The target is a DUF1652 domain-containing protein from Pseudomonas.

Target sequence: MKPAAEQSLETLRQALKPLTAEFVVRGRMVEVRVHDGPDIEPYVVLLPLSKLENMRGISQVVLEARQHLAVSMARSRQHAASKD

Starting antibody Fv, with VH and VL each numbered sequentially: VH: QVQLVQSGAEVKKPGSSVKVSCKASGGTLRNYIISWVRQAPGQGLEWMGWILSLWDATNYAQKFQGRVIITADESSNTAYMELNSLKSEDTAVYYCAKRNVRILDSFSSSGSSALDIWGQGTMVTVSS VL: DIVLTQTPLSLPVSLGDQASISCRSSQSLNEYGSYHSFHWYLQKPGQSPKLLIYKVSKRASGVPDRFSGSGSGTDFTLKISRVEAEDLGVYFCSQSGLLDGPTFGAGTKLELK

Co-folded model of the target and the binder:
Amino acid sequence: MKPAAEQSLETLRQALKPLTAEFVVRGRMVEVRVHDGPDIEPYVVLLPLSKLENMRGISQVVLEARQHLAVSMARSRQHAASKD
Amino acid sequence: QVQLVQSGAEVKKPGSSVKVSCKASGGTLRNYIISWVRQAPGQGLEWMGWILSLWDATNYAQKFQGRVIITADESSNTAYMELNSLKSEDTAVYYCAKRNVRILDSFSSSGSSALDIWGQGTMVTVSS
Amino acid sequence: DIVLTQTPLSLPVSLGDQASISCRSSQSLNEYGSYHSFHWYLQKPGQSPKLLIYKVSKRASGVPDRFSGSGSGTDFTLKISRVEAEDLGVYFCSQSGLLDGPTFGAGTKLELK
Repeated sequence: MKPAAEQSLETLRQALKPLTAEFVVRGRMVEVRVHDGPDIEPYVVLLPLSKLENMRGISQVVLEARQHLAVSMARSRQHAASKD
Repeated sequence: QVQLVQSGAEVKKPGSSVKVSCKASGGTLRNYIISWVRQAPGQGLEWMGWILSLWDATNYAQKFQGRVIITADESSNTAYMELNSLKSEDTAVYYCAKRNVRILDSFSSSGSSALDIWGQGTMVTVSS
Repeated sequence: DIVLTQTPLSLPVSLGDQASISCRSSQSLNEYGSYHSFHWYLQKPGQSPKLLIYKVSKRASGVPDRFSGSGSGTDFTLKISRVEAEDLGVYFCSQSGLLDGPTFGAGTKLELK
């Protein structure tokens, strides 16, 4: 993996905090897996590494991950409340 | 609901080529990873490759590298698999299947990674 | 390459029997967690394969609750609590990484005695 790609992934990891992220790179593509604790289903997305070469692409991934995980969190709270 | 419809059965001579089509309906093919899997008579399943035309990405199984070409035509919503230099051991049913994965900038929904929608299969018989 | 070994290759049953099919992976599918998913497919006679169980234990839409999947690491199991005629066919286990192609077990033919 090229050093510029490693920097892009690290920038994405920092921008995602306090969420945690795992990356799997194959050629020009990357799987991004974003976790919000063990009880919330992670956000998993596939994208080309070139998408992360600028802050527009990085911001898009962060925004979509946070929006998706916020919906998952709201659903989890609703299910827990209905059980009580 | 997404459906994949494949081209009809073919009989080919050794050394020739075959090109199987896979037309998507109920969804936009450019947003899907379309995989090709074959099954020789009485045998198991063998992955050949996949395409994601949204980002012009392909991946081929090592066994087929150099013999298989997977393409897509977004205007006809159709993927193609071409297998060259056919041998009798290439006699099989060839399937296309949609992979269930979330792709950035696509309308794909879940992330199971499974092949959730399969075409009906295309029998290719290679004989003298 | 991750090799999946299914046992048994043929499973003769009577209707109403419990059936159990095993699949062993050559590498742990839970290692690093982000790279693998494990699935079961059913291919009924004359049909294409259809997704049965995804992510080890989750039933695909329309799959009855008599099907259950379990396992982790290298060892995975599919159980059918009471076999019905519509369950006959060949069962394939599969693993997939998102960017790599899937691999499949050789199949287990569930058939009447």

Every structure here is modelled, and every binding outcome is a prediction drawn from those models rather than a measurement.

## Design 1: VH L104P

The VH L104P mutant should bind about as well as its parent, the starting Fv. In CDR-H3, L104 lies against target V45, L47, K51, Q60 and V61 and shares a backbone hydrogen bond with target L46. Proline, which has no amide hydrogen, keeps only the V45 and L47 contacts. Neighbouring VH D105 loses its salt bridge to target K51 but gains a backbone hydrogen bond to target E64, perhaps offsetting some of the loss. Leucine stays.

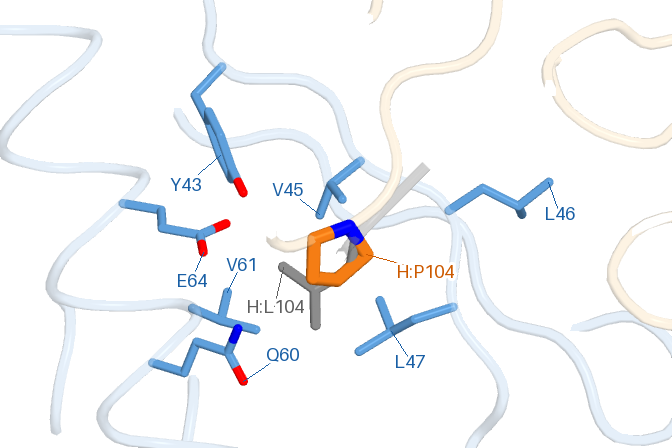
VH L104P, with the old side chain in gray, the new one in orange, and target residues including V45, L46, L47 and E64 in blue. These views use one predicted model apiece and draw its polar contacts as dashes; only those that persist from model to model count as bonds in the text.

## Design 2: VH R102H

With VH R102H in place, predicted binding is about the same. Like arginine, histidine at this CDR-H3 position rests on target Y43 and V45 and pairs its backbone with that of target L46. It gives up a hydrogen bond to the target's V44 backbone and makes one to E64, so one polar contact may stand in for another. The parent is unchanged.

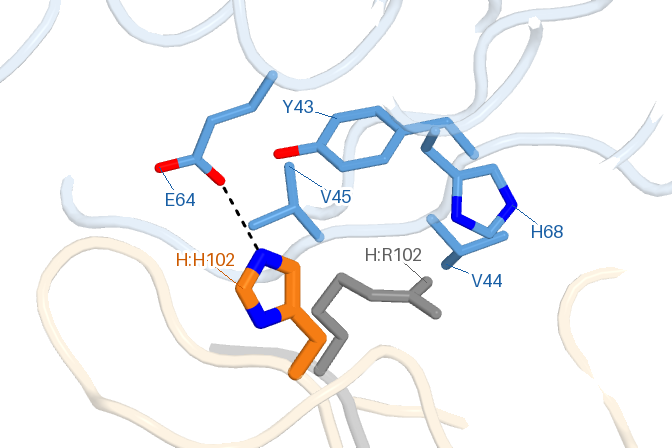
VH R102H beside target Y43, V44, V45 and E64.

## Design 3: VL Y35R

The VL Y35R variant is predicted to bind better than the parent. The CDR-L1 tyrosine only grazes target E31, whereas arginine forms a salt bridge with it and lies against target V24. Nearby, VL Y32 gains contact with target D39, I40 and E41, while VL L99 loses target M29. Both the charge pair and the wider CDR-L1 footprint plausibly contribute. This design becomes the parent.

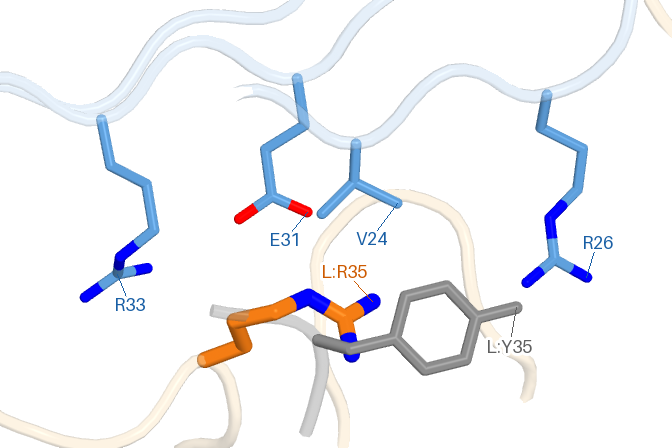
VL Y35R with target V24, R26, E31 and R33.

## Design 4: VH D105G

VH D105G is likely a wash for modelled binding. Removing this CDR-H3 side chain removes a salt bridge to target K51 and a hydrogen bond to target Q60. The glycine backbone instead bonds to target E64, and VH L104 trades contact with target K51 for E64. The new contacts may compensate, or the salt bridge may be worth little in competition with water. Aspartate is retained.

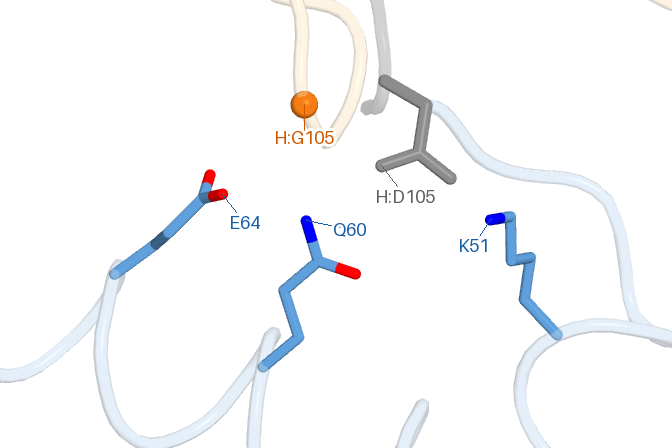
VH D105G near target K51, Q60 and E64.

## Design 5: VH N59W

Target engagement is expected to hold roughly steady with VH N59W. In CDR-H2, asparagine just brushes target R26. The larger tryptophan settles against that residue, and VL L99 regains target M29. Added contact does not always translate into a predicted gain, and the mutation is not kept.

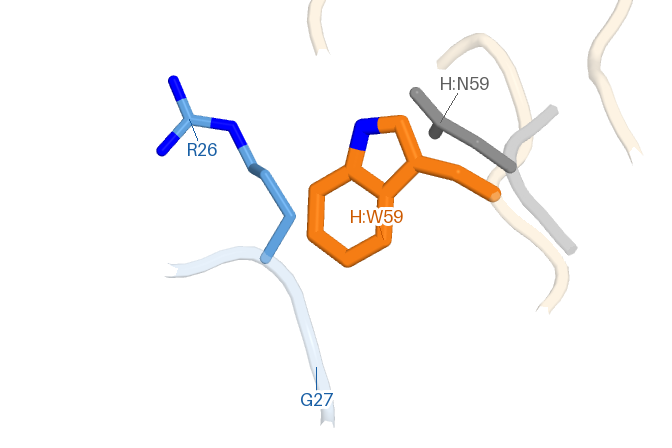
VH N59W next to target R26 and G27.

## Design 6: VH N59S

The VH N59S mutant should bind much as the parent does. Serine loses the glancing contact with target R26 and finds no lasting partner, while VL L99 slips off target E31. Since both a larger and a smaller residue are tolerated, this position probably contributes little. Asparagine stays.

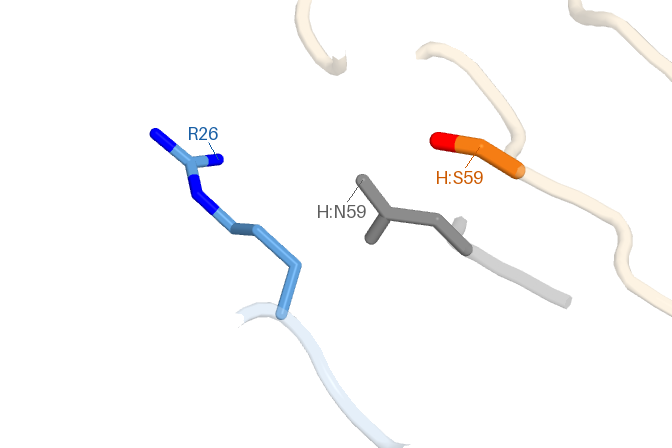
VH N59S with target R26.

## Design 7: VL R35K

With VL R35K, the Fv is predicted to bind worse. Arginine contacts target V24 and pairs with target E31, but lysine cannot be placed reliably in the model, so its contacts cannot explain the result. Because the charge is conserved, one tentative inference is that the reach and multiple hydrogen-bond donors of arginine matter. The parent keeps R35.

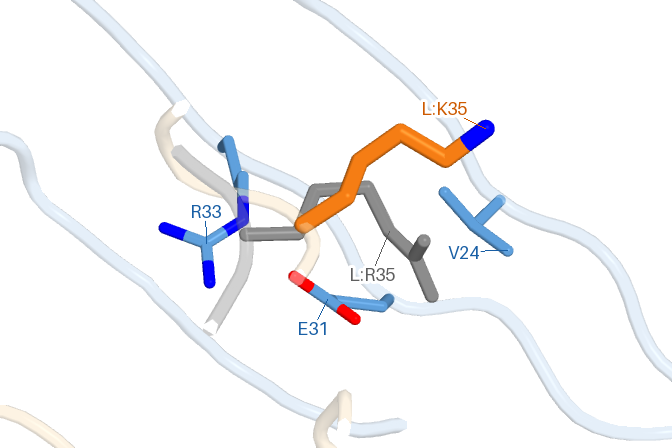
VL R35K near target V24, E31 and R33.

## Design 8: VL Y32K

Compared with the parent, VL Y32K has weaker computed binding. The CDR-L1 tyrosine lies along the target loop formed by D39, I40, E41 and P42. Lysine makes no stable contact, despite the acidic residues there. Elsewhere, VH R102 loses its hydrogen bond to target V44 and VL L99 loses target E31, although VH V101 picks up target L46. The loop seems better matched by a broad ring than by a flexible positive charge. The mutation is dropped.

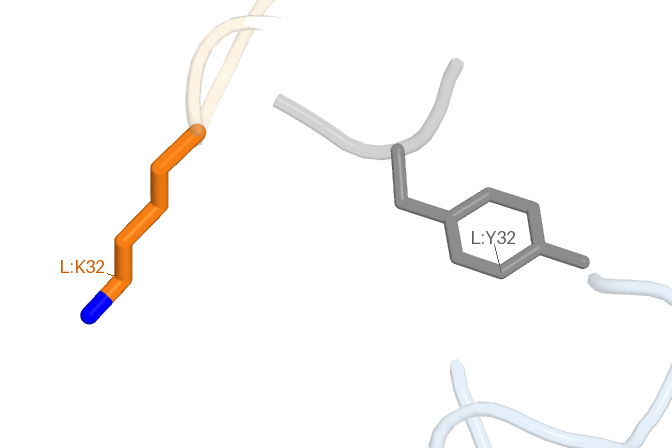
VL Y32K, with the old binder overlaid on the new pose and no target residue near enough to draw.

## Design 9: VH R102N

VH R102N is expected to make little difference to binding. The shorter asparagine no longer reaches target Y43, but it preserves the contact with target V45 and the hydrogen bonds to the backbones of target V44 and L46. Taken with histidine, this suggests that neither the length nor the charge of arginine is essential. The parent stands.

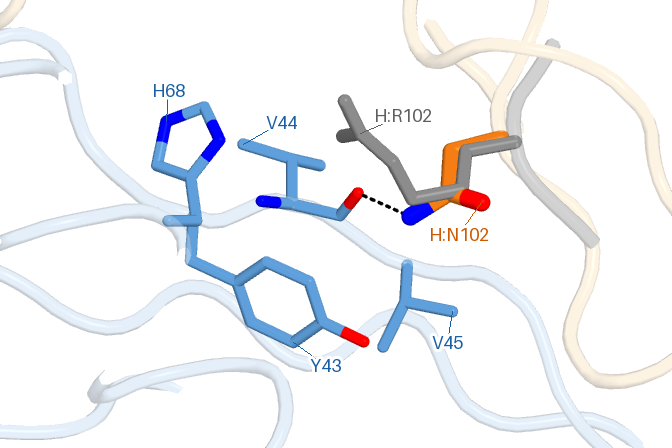
VH R102N alongside target Y43, V44 and V45.

## Design 10: VH W55Y

Predicted engagement of the target strengthens with VH W55Y. The CDR-H2 tryptophan touches target M29, L46, L47 and P48. Tyrosine keeps only M29 and P48, while VL L99 recovers its own contact with target M29. The smaller ring may let its neighbours fit more comfortably, though the contacts alone do not clearly explain the gain. This design, which also carries VL Y35R, becomes the parent.

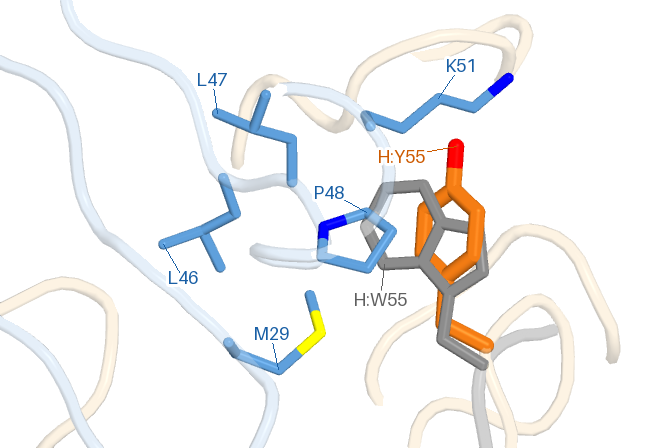
VH W55Y with target M29, L46, L47 and P48.

## Design 11: VH I103E

The VH I103E mutant is predicted to bind far more weakly than the parent. In CDR-H3, isoleucine only skims target V45 and L46, and glutamate only skims target E64. The losses fall on either side: VH R102 gives up its hydrogen bonds to target V44 and L46, and VH L104 leaves target V45. Isoleucine may hold the loop in shape against this hydrophobic strand, where a charge would be costly to bury. A residue can thus matter with little direct contact, and I103 stays.

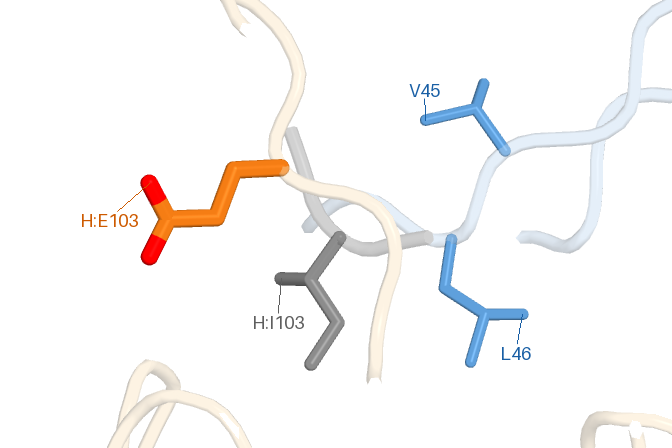
VH I103E beside target V45 and L46.

## Design 12: VH R102M

With VH R102M in place, modelled binding is worse. Methionine preserves the packing with target Y43 and V45 and the backbone pairing with target L46, but loses the hydrogen bond to target V44 with nothing in exchange. Asparagine keeps that bond and histidine replaces it, so a hydrogen-bonding side chain appears useful here, although those two were tested on an earlier parent. Arginine is retained.

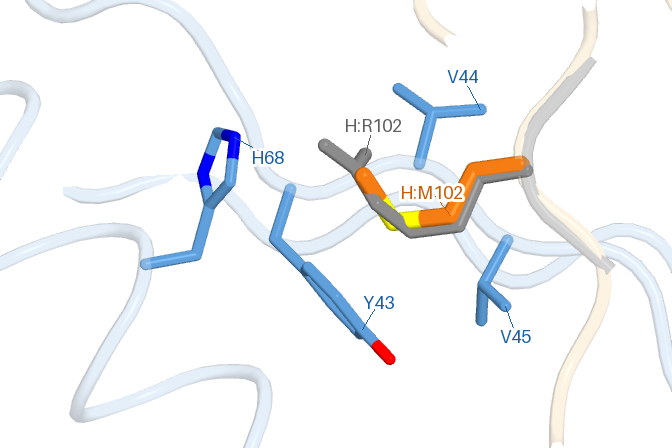
VH R102M near target Y43, V44 and V45.

## Design 13: VH L104W

Set against the parent, VH L104W is predicted to be the weaker binder. Tryptophan keeps all of leucine's contacts and adds target E64. However, VH D105 loses its salt bridge to target K51, and VH D56 in CDR-H2 loses both a salt bridge and a backbone hydrogen bond to target R28. Making room for the bulky ring may shift the Fv enough to break these pairs. The mutation is not carried forward.

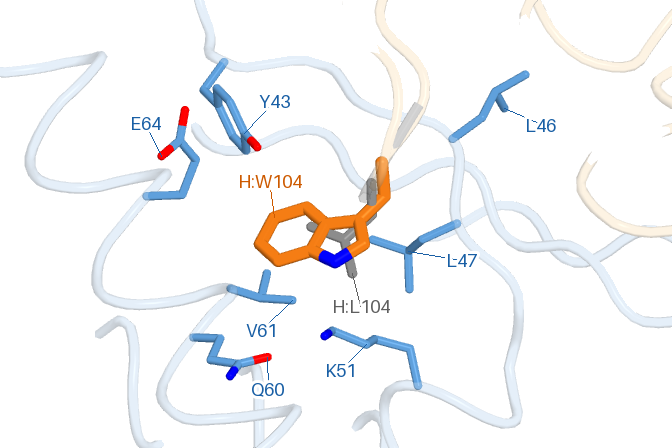
VH L104W among target L47, K51, Q60, V61 and E64.

## Design 14: VH L104P

On the current parent, VH L104P is predicted to be a large setback. Proline touches target V45, L47 and Q60 and makes a backbone hydrogen bond to Q60, but loses K51, V61 and the backbone pairing with L46. VH V101 gains target L46, yet VH D105 loses its bond to target Q60 and VL R35 loses its salt bridge to target E31.

The same mutation is roughly neutral in design 1, before VL Y35R and VH W55Y. The improved interface may have more to lose when CDR-H3 shifts, including a salt bridge that the starting Fv lacks. Leucine stays.

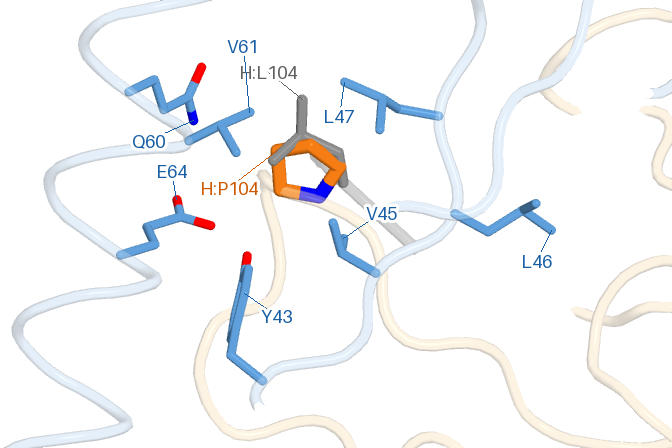
VH L104P with target V45, L46, L47, Q60 and V61.

## Design 15: VL L98P

Computed engagement of the target increases with VL L98P. In CDR-L3, proline sits against target E31, V44 and L46, just as leucine does. The gains lie elsewhere, as VH V101 meets target L46 and VL R35 meets target R33. Proline restricts the backbone and may steady the loop in a shape that helps the surrounding residues settle. The mutation is kept.

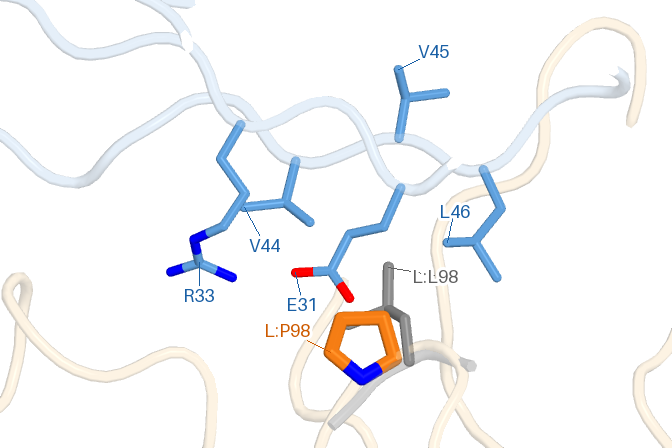
VL L98P near target E31, R33, V44 and L46.

## The final design

The best design is VH W55Y + VL Y35R + VL L98P. It is predicted to bind far better than the starting Fv, and its interface is modelled with confidence.

Final sequence: VH: QVQLVQSGAEVKKPGSSVKVSCKASGGTLRNYIISWVRQAPGQGLEWMGWILSLYDATNYAQKFQGRVIITADESSNTAYMELNSLKSEDTAVYYCAKRNVRILDSFSSSGSSALDIWGQGTMVTVSS VL: DIVLTQTPLSLPVSLGDQASISCRSSQSLNEYGSRHSFHWYLQKPGQSPKLLIYKVSKRASGVPDRFSGSGSGTDFTLKISRVEAEDLGVYFCSQSGPLDGPTFGAGTKLELK

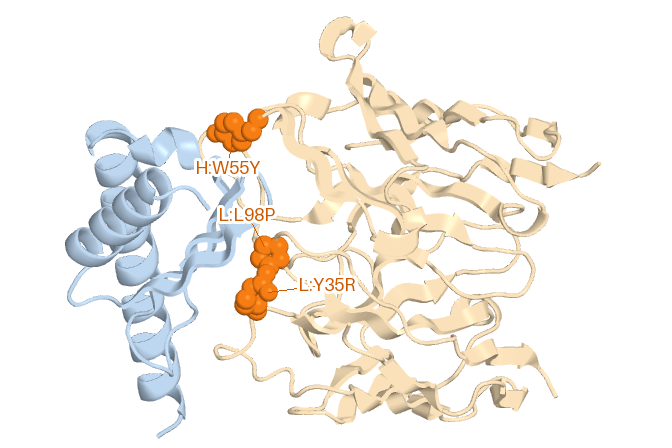
The final complex, with the target in pale blue, the Fv in pale orange and the side chains of VH W55Y + VL Y35R + VL L98P as orange spheres.

The predictions favor a CDR-H3 that lies along the target strand from Y43 to L47 and pairs its backbone with L46. That arrangement appears to need a hydrogen-bonding side chain at VH 102 and medium-sized hydrophobic residues at VH 103 and 104. In CDR-H2, tyrosine is preferred to tryptophan at VH 55 against target M29 and P48, while VH D56 pairs with target R28. VH 59 and 105 tolerate the changes tried.

In VL, the models favor an aromatic ring at 32 against the target's D39 to P42 loop, arginine at 35 opposite target E31, and proline at 98. VL L99 adds packing, and VL K55 and D100 form salt bridges with target E41 and R26 respectively, though these three positions are untested.

The predictions argue against lysine at VL 32 or 35, methionine at VH 102, a negative charge at VH 103, and a bulky ring at VH 104. Proline at VH 104 is also best avoided, since its tolerance in the starting Fv does not carry over to the improved interface.